# Point mutations in a nanobody against head decoration protein

The target was head decoration protein.

Target sequence: MPVRTFVLSQGLVRAVWPAKLADETVDYAVDWTARLAAGDAIGASTFELPKGLVSPKASNTDKVATVWISGGAAGQAYEIVNRVTTAKGAELAQAIRLRVKTR

Starting nanobody sequence: QVQLVETGGGLVQPGGSLRLSCAASGFTISDYMWGWARQVPGKGLEWVSKILPSGNIFYQDSVKGRFTISRDNAKSTVYLQMNSLKPEDTAVYYCAKQAMTNGKSRTLWGQGTQVTVSS

Folding the sequences together gives this model.
Amino acid sequence: MPVRTFVLSQGLVRAVWPAKLADETVDYAVDWTARLAAGDAIGASTFELPKGLVSPKASNTDKVATVWISGGAAGQAYEIVNRVTTAKGAELAQAIRLRVKTR
Amino acid sequence: QVQLVETGGGLVQPGGSLRLSCAASGFTISDYMWGWARQVPGKGLEWVSKILPSGNIFYQDSVKGRFTISRDNAKSTVYLQMNSLKPEDTAVYYCAKQAMTNGKSRTLWGQGTQVTVSS
């Protein structure tokens, strides 16, 4: 499991990814296992990025959605939303916070 | 815009087989969830099978063991092999691609191909 993976739980938890440097392009992930019904899987995934962030690439496995993130201003915090549709027809969303840090 | 085109439908006797093809040129097949749905007379549209980006596969209970979904990236094609066909499998079959665009789930449908299972 990559270090930058947020693992969802059944309870309420604030989702936060490790900070990135402004000049990095790095991958981040959300592990949906705990929020998927038994036998279900991610069919499609998108990440809504606020202004200032861009993504050259996104993908998913059956349980984990991944996004590569570039950009951001040092010292800013951003909210990213991962939206998924599942093989069994559920539509789910999770907000995740990302800070862009100085070196 | 890129369109999905189904072929392989037709008339077949009970117990027979058909292979449906879905031409999906313009896509990297493994990037998306693909599926087959059917519109059975007197019933609404229902999902029959889905194949996920991972290769994981889902079937409606009534077709498990008889139908097989597959994909071929080199041929830009999604298939549905239908064996042991029954009269209740008679329907228009649609290929579908599911993706998220602008945070919304969107399904791209093909034109449909008629499958008729009859003596």
């Amino acid at each position: 499991m990559p270090v930058r993976t947020f693992v969802l739980s059944q309870g309420l938890v604030r989702a936060v990814w490790p900070a990135k440097l402004a000049d990095e392009t790095v991958d981040y992930a959300v592990d949906w296992t705990a929020r998927l019904a038994a036998g279900d899987a991610i069919g499609a995934s998108t990440f809504e990025l606020p202004k200032g962030l861009v993504s050259p690439k996104a993908s998913n496995t059956d349980k984990v959605a991944t996004v590569w993130i570039s950009g951001g201003a040092a010292g800013q915090a951003y909210e990213i939303v991962n939206r998924v549709t599942t093989a069994k027809g559920a539509e789910l969303a999770q907000a995740i916070r990302l800070r862009v840090k100085t070196r | 815009q890129v369109q999905l085109v189904e072929t392989g439908g037709g008339l077949v006797q009970p117990g027979g087989s058909l292979r449906l093809s879905c031409a999906a040129s313009g896509f990297t097949i493994s990037d998306y969830m693909w599926g087959w749905a059917r519109q059975v007379p007197g019933k609404g549209l229902e999902w029959v099978s889905k194949i996920l980006p991972s290769g994981n596969i889902f079937y409606q209970d009534s077709v498990k063991g008889r139908f097989t979904i597959s994909r071929d990236n080199a041929k830009s094609t999604v298939y549905l092999q239908m064996n042991s066909l029954k009269p209740e499998d008679t329907a228009v079959y649609y290929c579908a691609k599911q993706a998220m665009t602008n945070g919304k789930s969107r399904t791209l449908w093909g034109q449909g191909t008629q499958v008729t299972v009859s003596s």

All structures and effects described here were predicted by a model, and none was tested in the laboratory.

## CDR2 and the target loops

The first step put tyrosine in place of the binder's Asn56 (numbered sequentially along the chain), a CDR2 residue that hydrogen-bonded to target Asp62. Predicted affinity was lower. The variant could not be placed reliably on the target, perhaps because a bulky ring cannot reproduce the short amide's bond to the carboxylate.

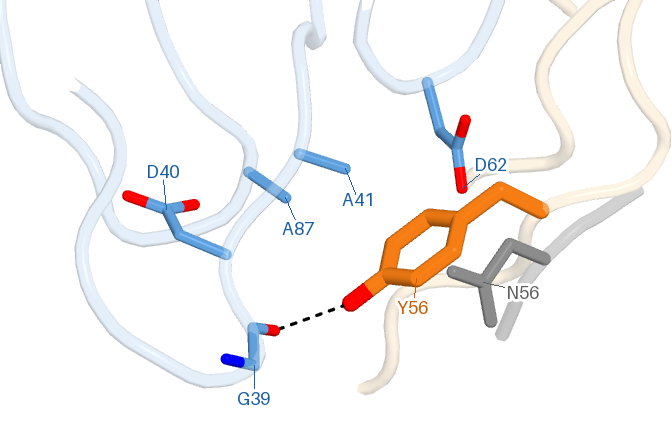
Tyrosine (orange) in place of Asn56 (gray), with target Gly39, Asp40, Ala41, Asp62 and Ala87 in blue. Throughout, dashed lines are the polar contacts of just the one model drawn; the text counts only contacts that most of the models share.

Asparagine was then tried in place of Phe58, whose ring rested against target Gly39, Asp40, Ala87 and Lys88. This mutation came out behind in the prediction, with no well-defined binding mode. A small polar group was probably a poor substitute for a flat surface spanning two target loops.

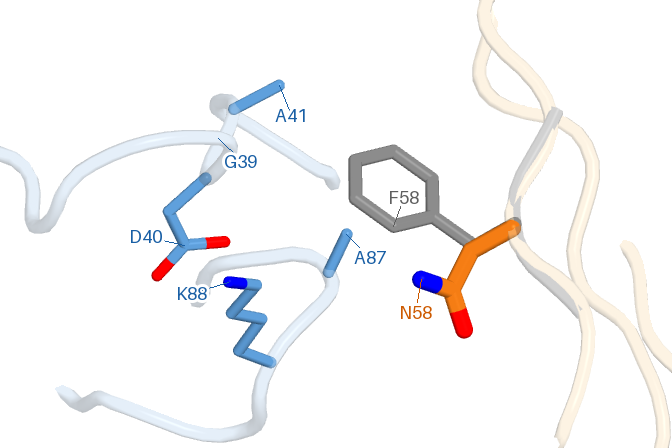
Asparagine in place of Phe58, overlaid on the earlier pose beside target Gly39, Asp40, Ala87 and Lys88.

Next came lysine in place of Ser54, the binder's other hydrogen-bond partner for target Asp62. Computed binding went down, and the starting design was kept. The modelled complex was uncertain, but lysine may have been too long for the site despite its complementary charge.

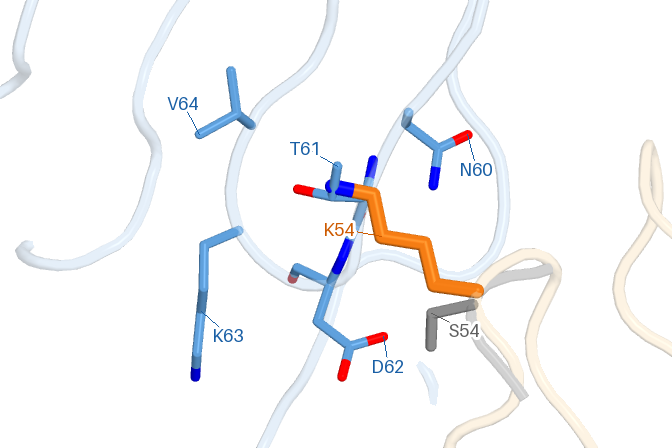
Lysine in place of Ser54, overlaid on the earlier pose near target Asn60, Asp62 and Lys63.

## CDR1 and CDR3

In CDR1, methionine went in place of Trp34, which had no persistent contact with the target. The mutation was predicted to be beneficial and was carried forward. Met34 made no persistent contact either, and the binder's Lys50 lost its packing against target Ala87, so the contacts did not explain the gain. An indirect effect on the conformation of CDR1 is possible.

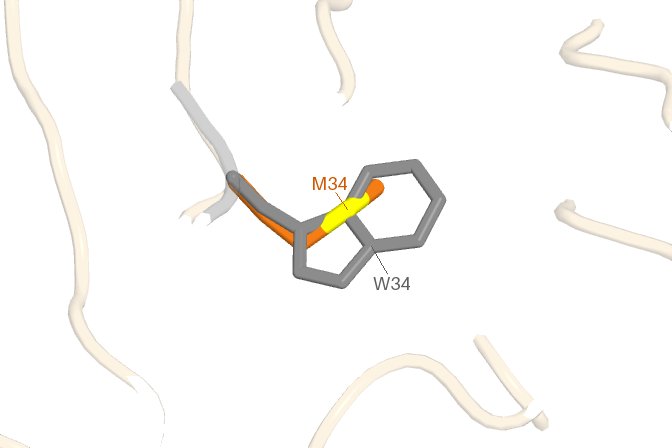
Methionine in place of Trp34, with no target residue near enough to show.

In CDR3, glutamine was tried in place of Ser105, which only grazed target Thr85 and Glu91. The variant came out behind the best design so far in the prediction. Gln105 did lie against Thr85, but that contact may not have repaid the cost of confining a longer, flexible side chain.

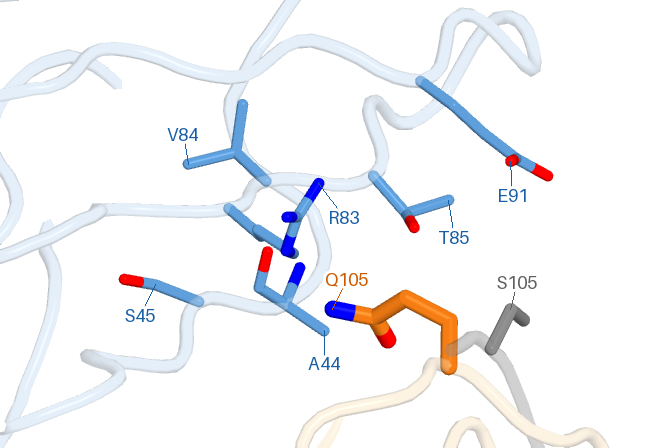
Glutamine in place of Ser105, near target Arg83, Thr85 and Glu91.

Another CDR3 step placed glutamate in place of Met100, which lay across the target strand residues Ala44, Ser45, Thr46, Arg83 and Val84. This was predicted to be harmful. No dependable bound structure emerged; partly burying a carboxylate probably cost more than any attraction to Arg83 could return.

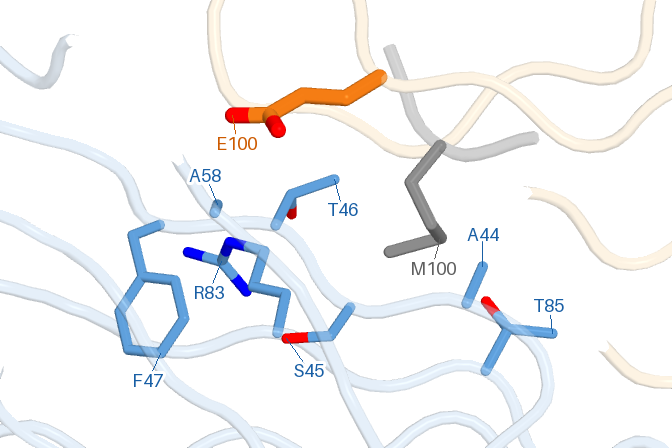
Glutamate in place of Met100, with target Ala44, Ser45, Thr46, Arg83 and Thr85.

Tyrosine in place of Ser105 again altered the residue that brushed target Thr85 and Glu91. Predicted affinity was lower. Like glutamine, tyrosine leaned on Thr85, suggesting that extra bulk here was unhelpful even when it added contact.

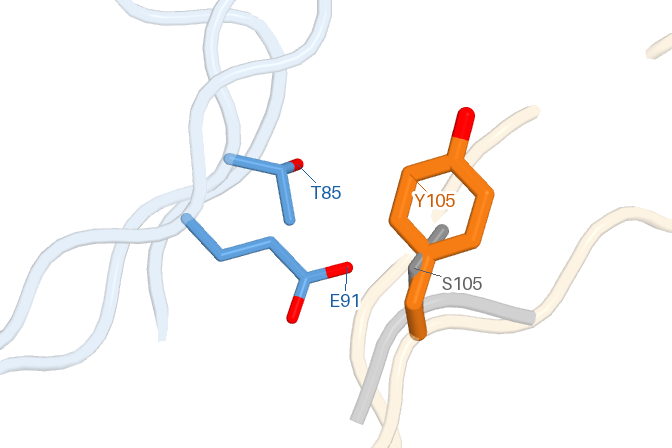
Tyrosine in place of Ser105, beside target Thr85 and Glu91.

Tyrosine was next put in place of Met100, which covered target Ala44 to Thr46, Arg83 and Val84. Computed binding went up, and this variant became the best design so far. Tyr100 kept those contacts, extended to target Thr85, and hydrogen-bonded to its side chain and to the backbone of Val84 and Thr85. The binder's Ser105 also gained a hydrogen bond to Thr85. A broad, rigid ring probably covered the two strands better than methionine had.

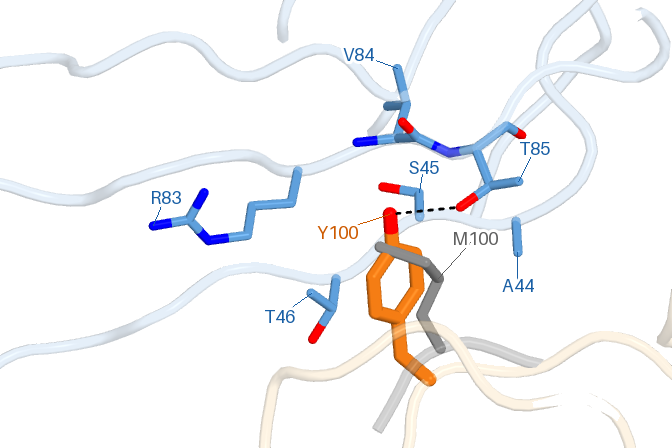
Tyrosine in place of Met100, with target Ala44 to Thr46 and Arg83 to Thr85.

## CDR1 and CDR2 around target Ala87 and Asp62

With Met34 and Tyr100 present, asparagine was again tried in place of Phe58, which now touched target Ala41 as well as Gly39, Asp40, Ala87 and Lys88. Predicted affinity was far lower, and the binder's position was unresolved. The altered CDR3 apparently could not compensate for losing this ring.

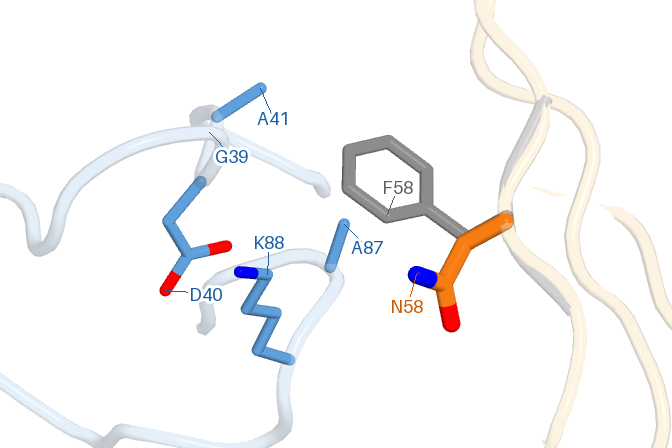
Asparagine in place of Phe58, superimposed on the earlier pose with target Gly39 to Ala41, Ala87 and Lys88.

The following step put tryptophan in place of Ser54, still hydrogen-bonded to target Asp62. It was predicted to be strongly deleterious. The model settled on no reliable arrangement, plausibly because the indole crowded a site suited to a small hydroxyl.

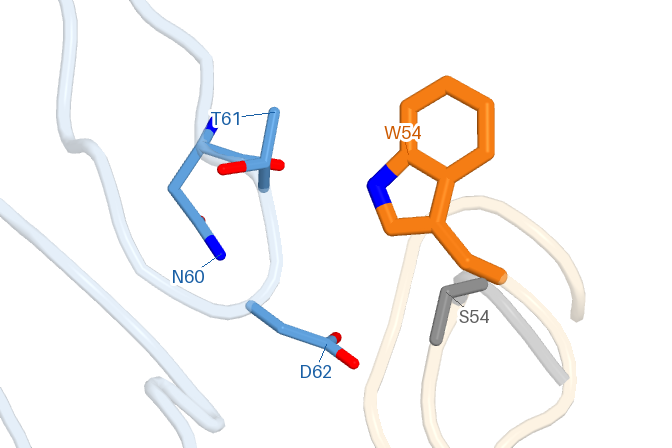
Tryptophan in place of Ser54, superimposed on the earlier pose with target Asn60, Thr61 and Asp62.

Phenylalanine went in place of Met33, a CDR1 residue that sat against target Gly43 and Ala87. Computed binding went down sharply, leaving the interface poorly defined. Both side chains are hydrophobic, so shape was the likelier cause: methionine can bend to fit where a rigid ring may not.

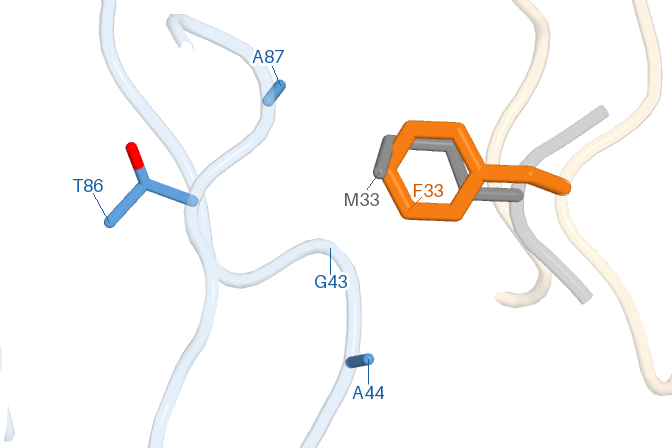
Phenylalanine in place of Met33, near target Gly43, Ala44, Thr86 and Ala87.

Arginine in place of Ser54 once more replaced the hydroxyl bonded to target Asp62. The variant came out far behind in the prediction and had no trustworthy bound geometry. Together with lysine and tryptophan, it suggested that small size mattered more here than a positive charge.

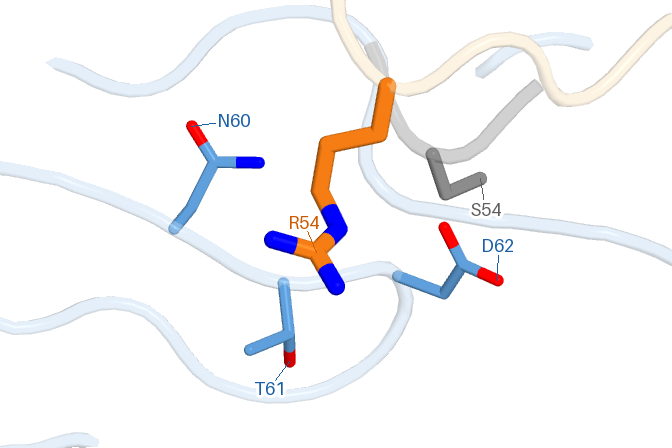
Arginine in place of Ser54, beside target Asn60, Thr61 and Asp62.

## CDR2 and CDR3 at the target strands and Ala87

Phenylalanine was put in place of Tyr100, which covered target Ala44 to Thr46 and Arg83 to Thr85 and hydrogen-bonded to Val84 and Thr85. The mutation was predicted to be roughly neutral, and tyrosine was retained. Phe100 kept the packing without the hydrogen bonds, implying that the ring supplied most of tyrosine's advantage over methionine.

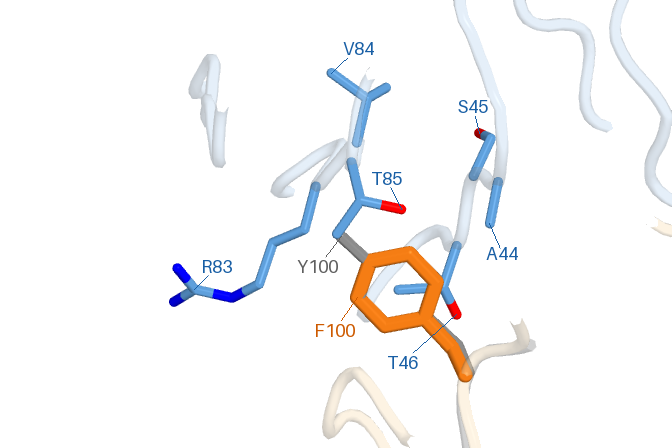
Phenylalanine in place of Tyr100, with target Ala44 to Thr46 and Arg83 to Thr85.

In CDR2, threonine was tried in place of Leu52, which rested on target Ala87. This was predicted to be very harmful, and the complex could not be modelled with confidence. Being shorter and more polar, threonine probably failed to cover the alanine's methyl group.

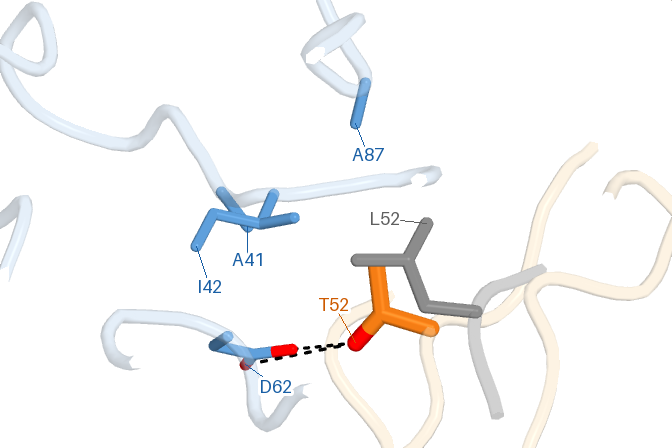
Threonine in place of Leu52, near target Ala41, Ile42, Asp62 and Ala87.

One position along, lysine went in place of Pro53, which made no lasting contact with the target. Predicted affinity was higher, and the mutation joined Met34 and Tyr100 in the best design so far. Lys53 lay against target Asn60 and hydrogen-bonded to it. Its reach probably extended the interface, although removing proline's backbone constraint may also have contributed.

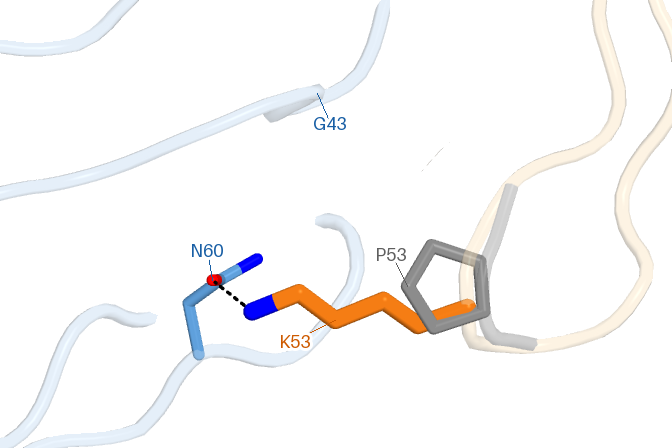
Lysine in place of Pro53, with target Gly43 and Asn60.

Aspartate was then put in place of Ser105, whose hydroxyl was bonded to target Thr85. Computed binding went down steeply. Asp105 held no stable contact, and the losses spread: the binder's Lys50 and Phe58 stopped packing against target Ala87 and Ala41, respectively, and its Tyr100 lost the bond to the target's Val84 backbone. Repulsion from nearby target Glu91 may have shifted the binder.

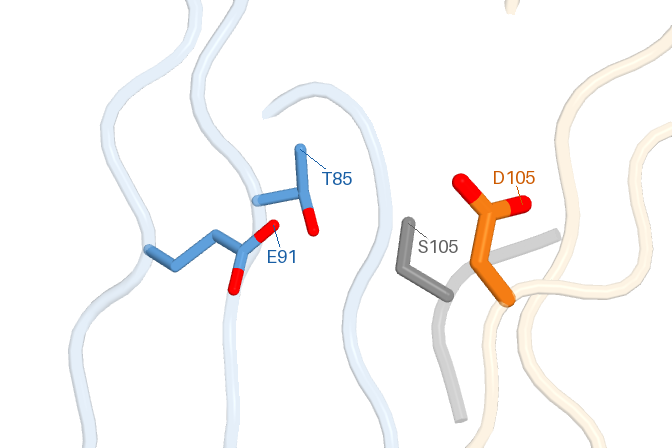
Aspartate in place of Ser105, beside target Thr85 and Glu91.

## The interface as a whole

The best design overall carried methionine in place of Trp34, lysine in place of Pro53 and tyrosine in place of Met100. It came out far ahead of the starting nanobody in the prediction, with a confidently modelled interface.

Final nanobody sequence: QVQLVETGGGLVQPGGSLRLSCAASGFTISDYMMGWARQVPGKGLEWVSKILKSGNIFYQDSVKGRFTISRDNAKSTVYLQMNSLKPEDTAVYYCAKQAYTNGKSRTLWGQGTQVTVSS

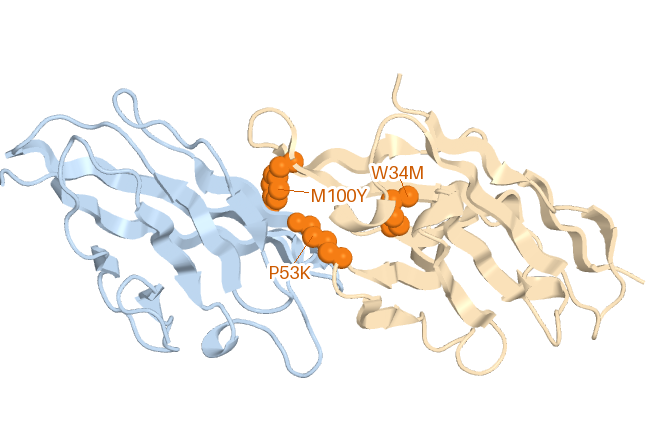
The final complex, with the target pale blue, the binder pale orange and its Met34, Lys53 and Tyr100 side chains as orange spheres.

The predictions favored an aromatic ring, tyrosine or phenylalanine, at binder position 100, lying across the target strands at Ala44 to Thr46 and Arg83 to Thr85. Around target Ala87 they favored hydrophobic binder residues of particular shapes: flexible Met33, aliphatic Leu52 and aromatic Phe58. The binder's Lys50 bonded to the Ala87 backbone but was never varied.

The preferred polar contacts came from small side chains, with binder Ser54 and Asn56 meeting target Asp62 and binder Ser105 meeting target Thr85. Position 53 suited a long lysine that reached target Asn60, and methionine was preferred to tryptophan at position 34, outside the contact surface. The predictions argued against larger side chains at binder positions 54, 56 and 105, phenylalanine at 33, small polar residues at 52 and 58, and negative charge at 100 or 105.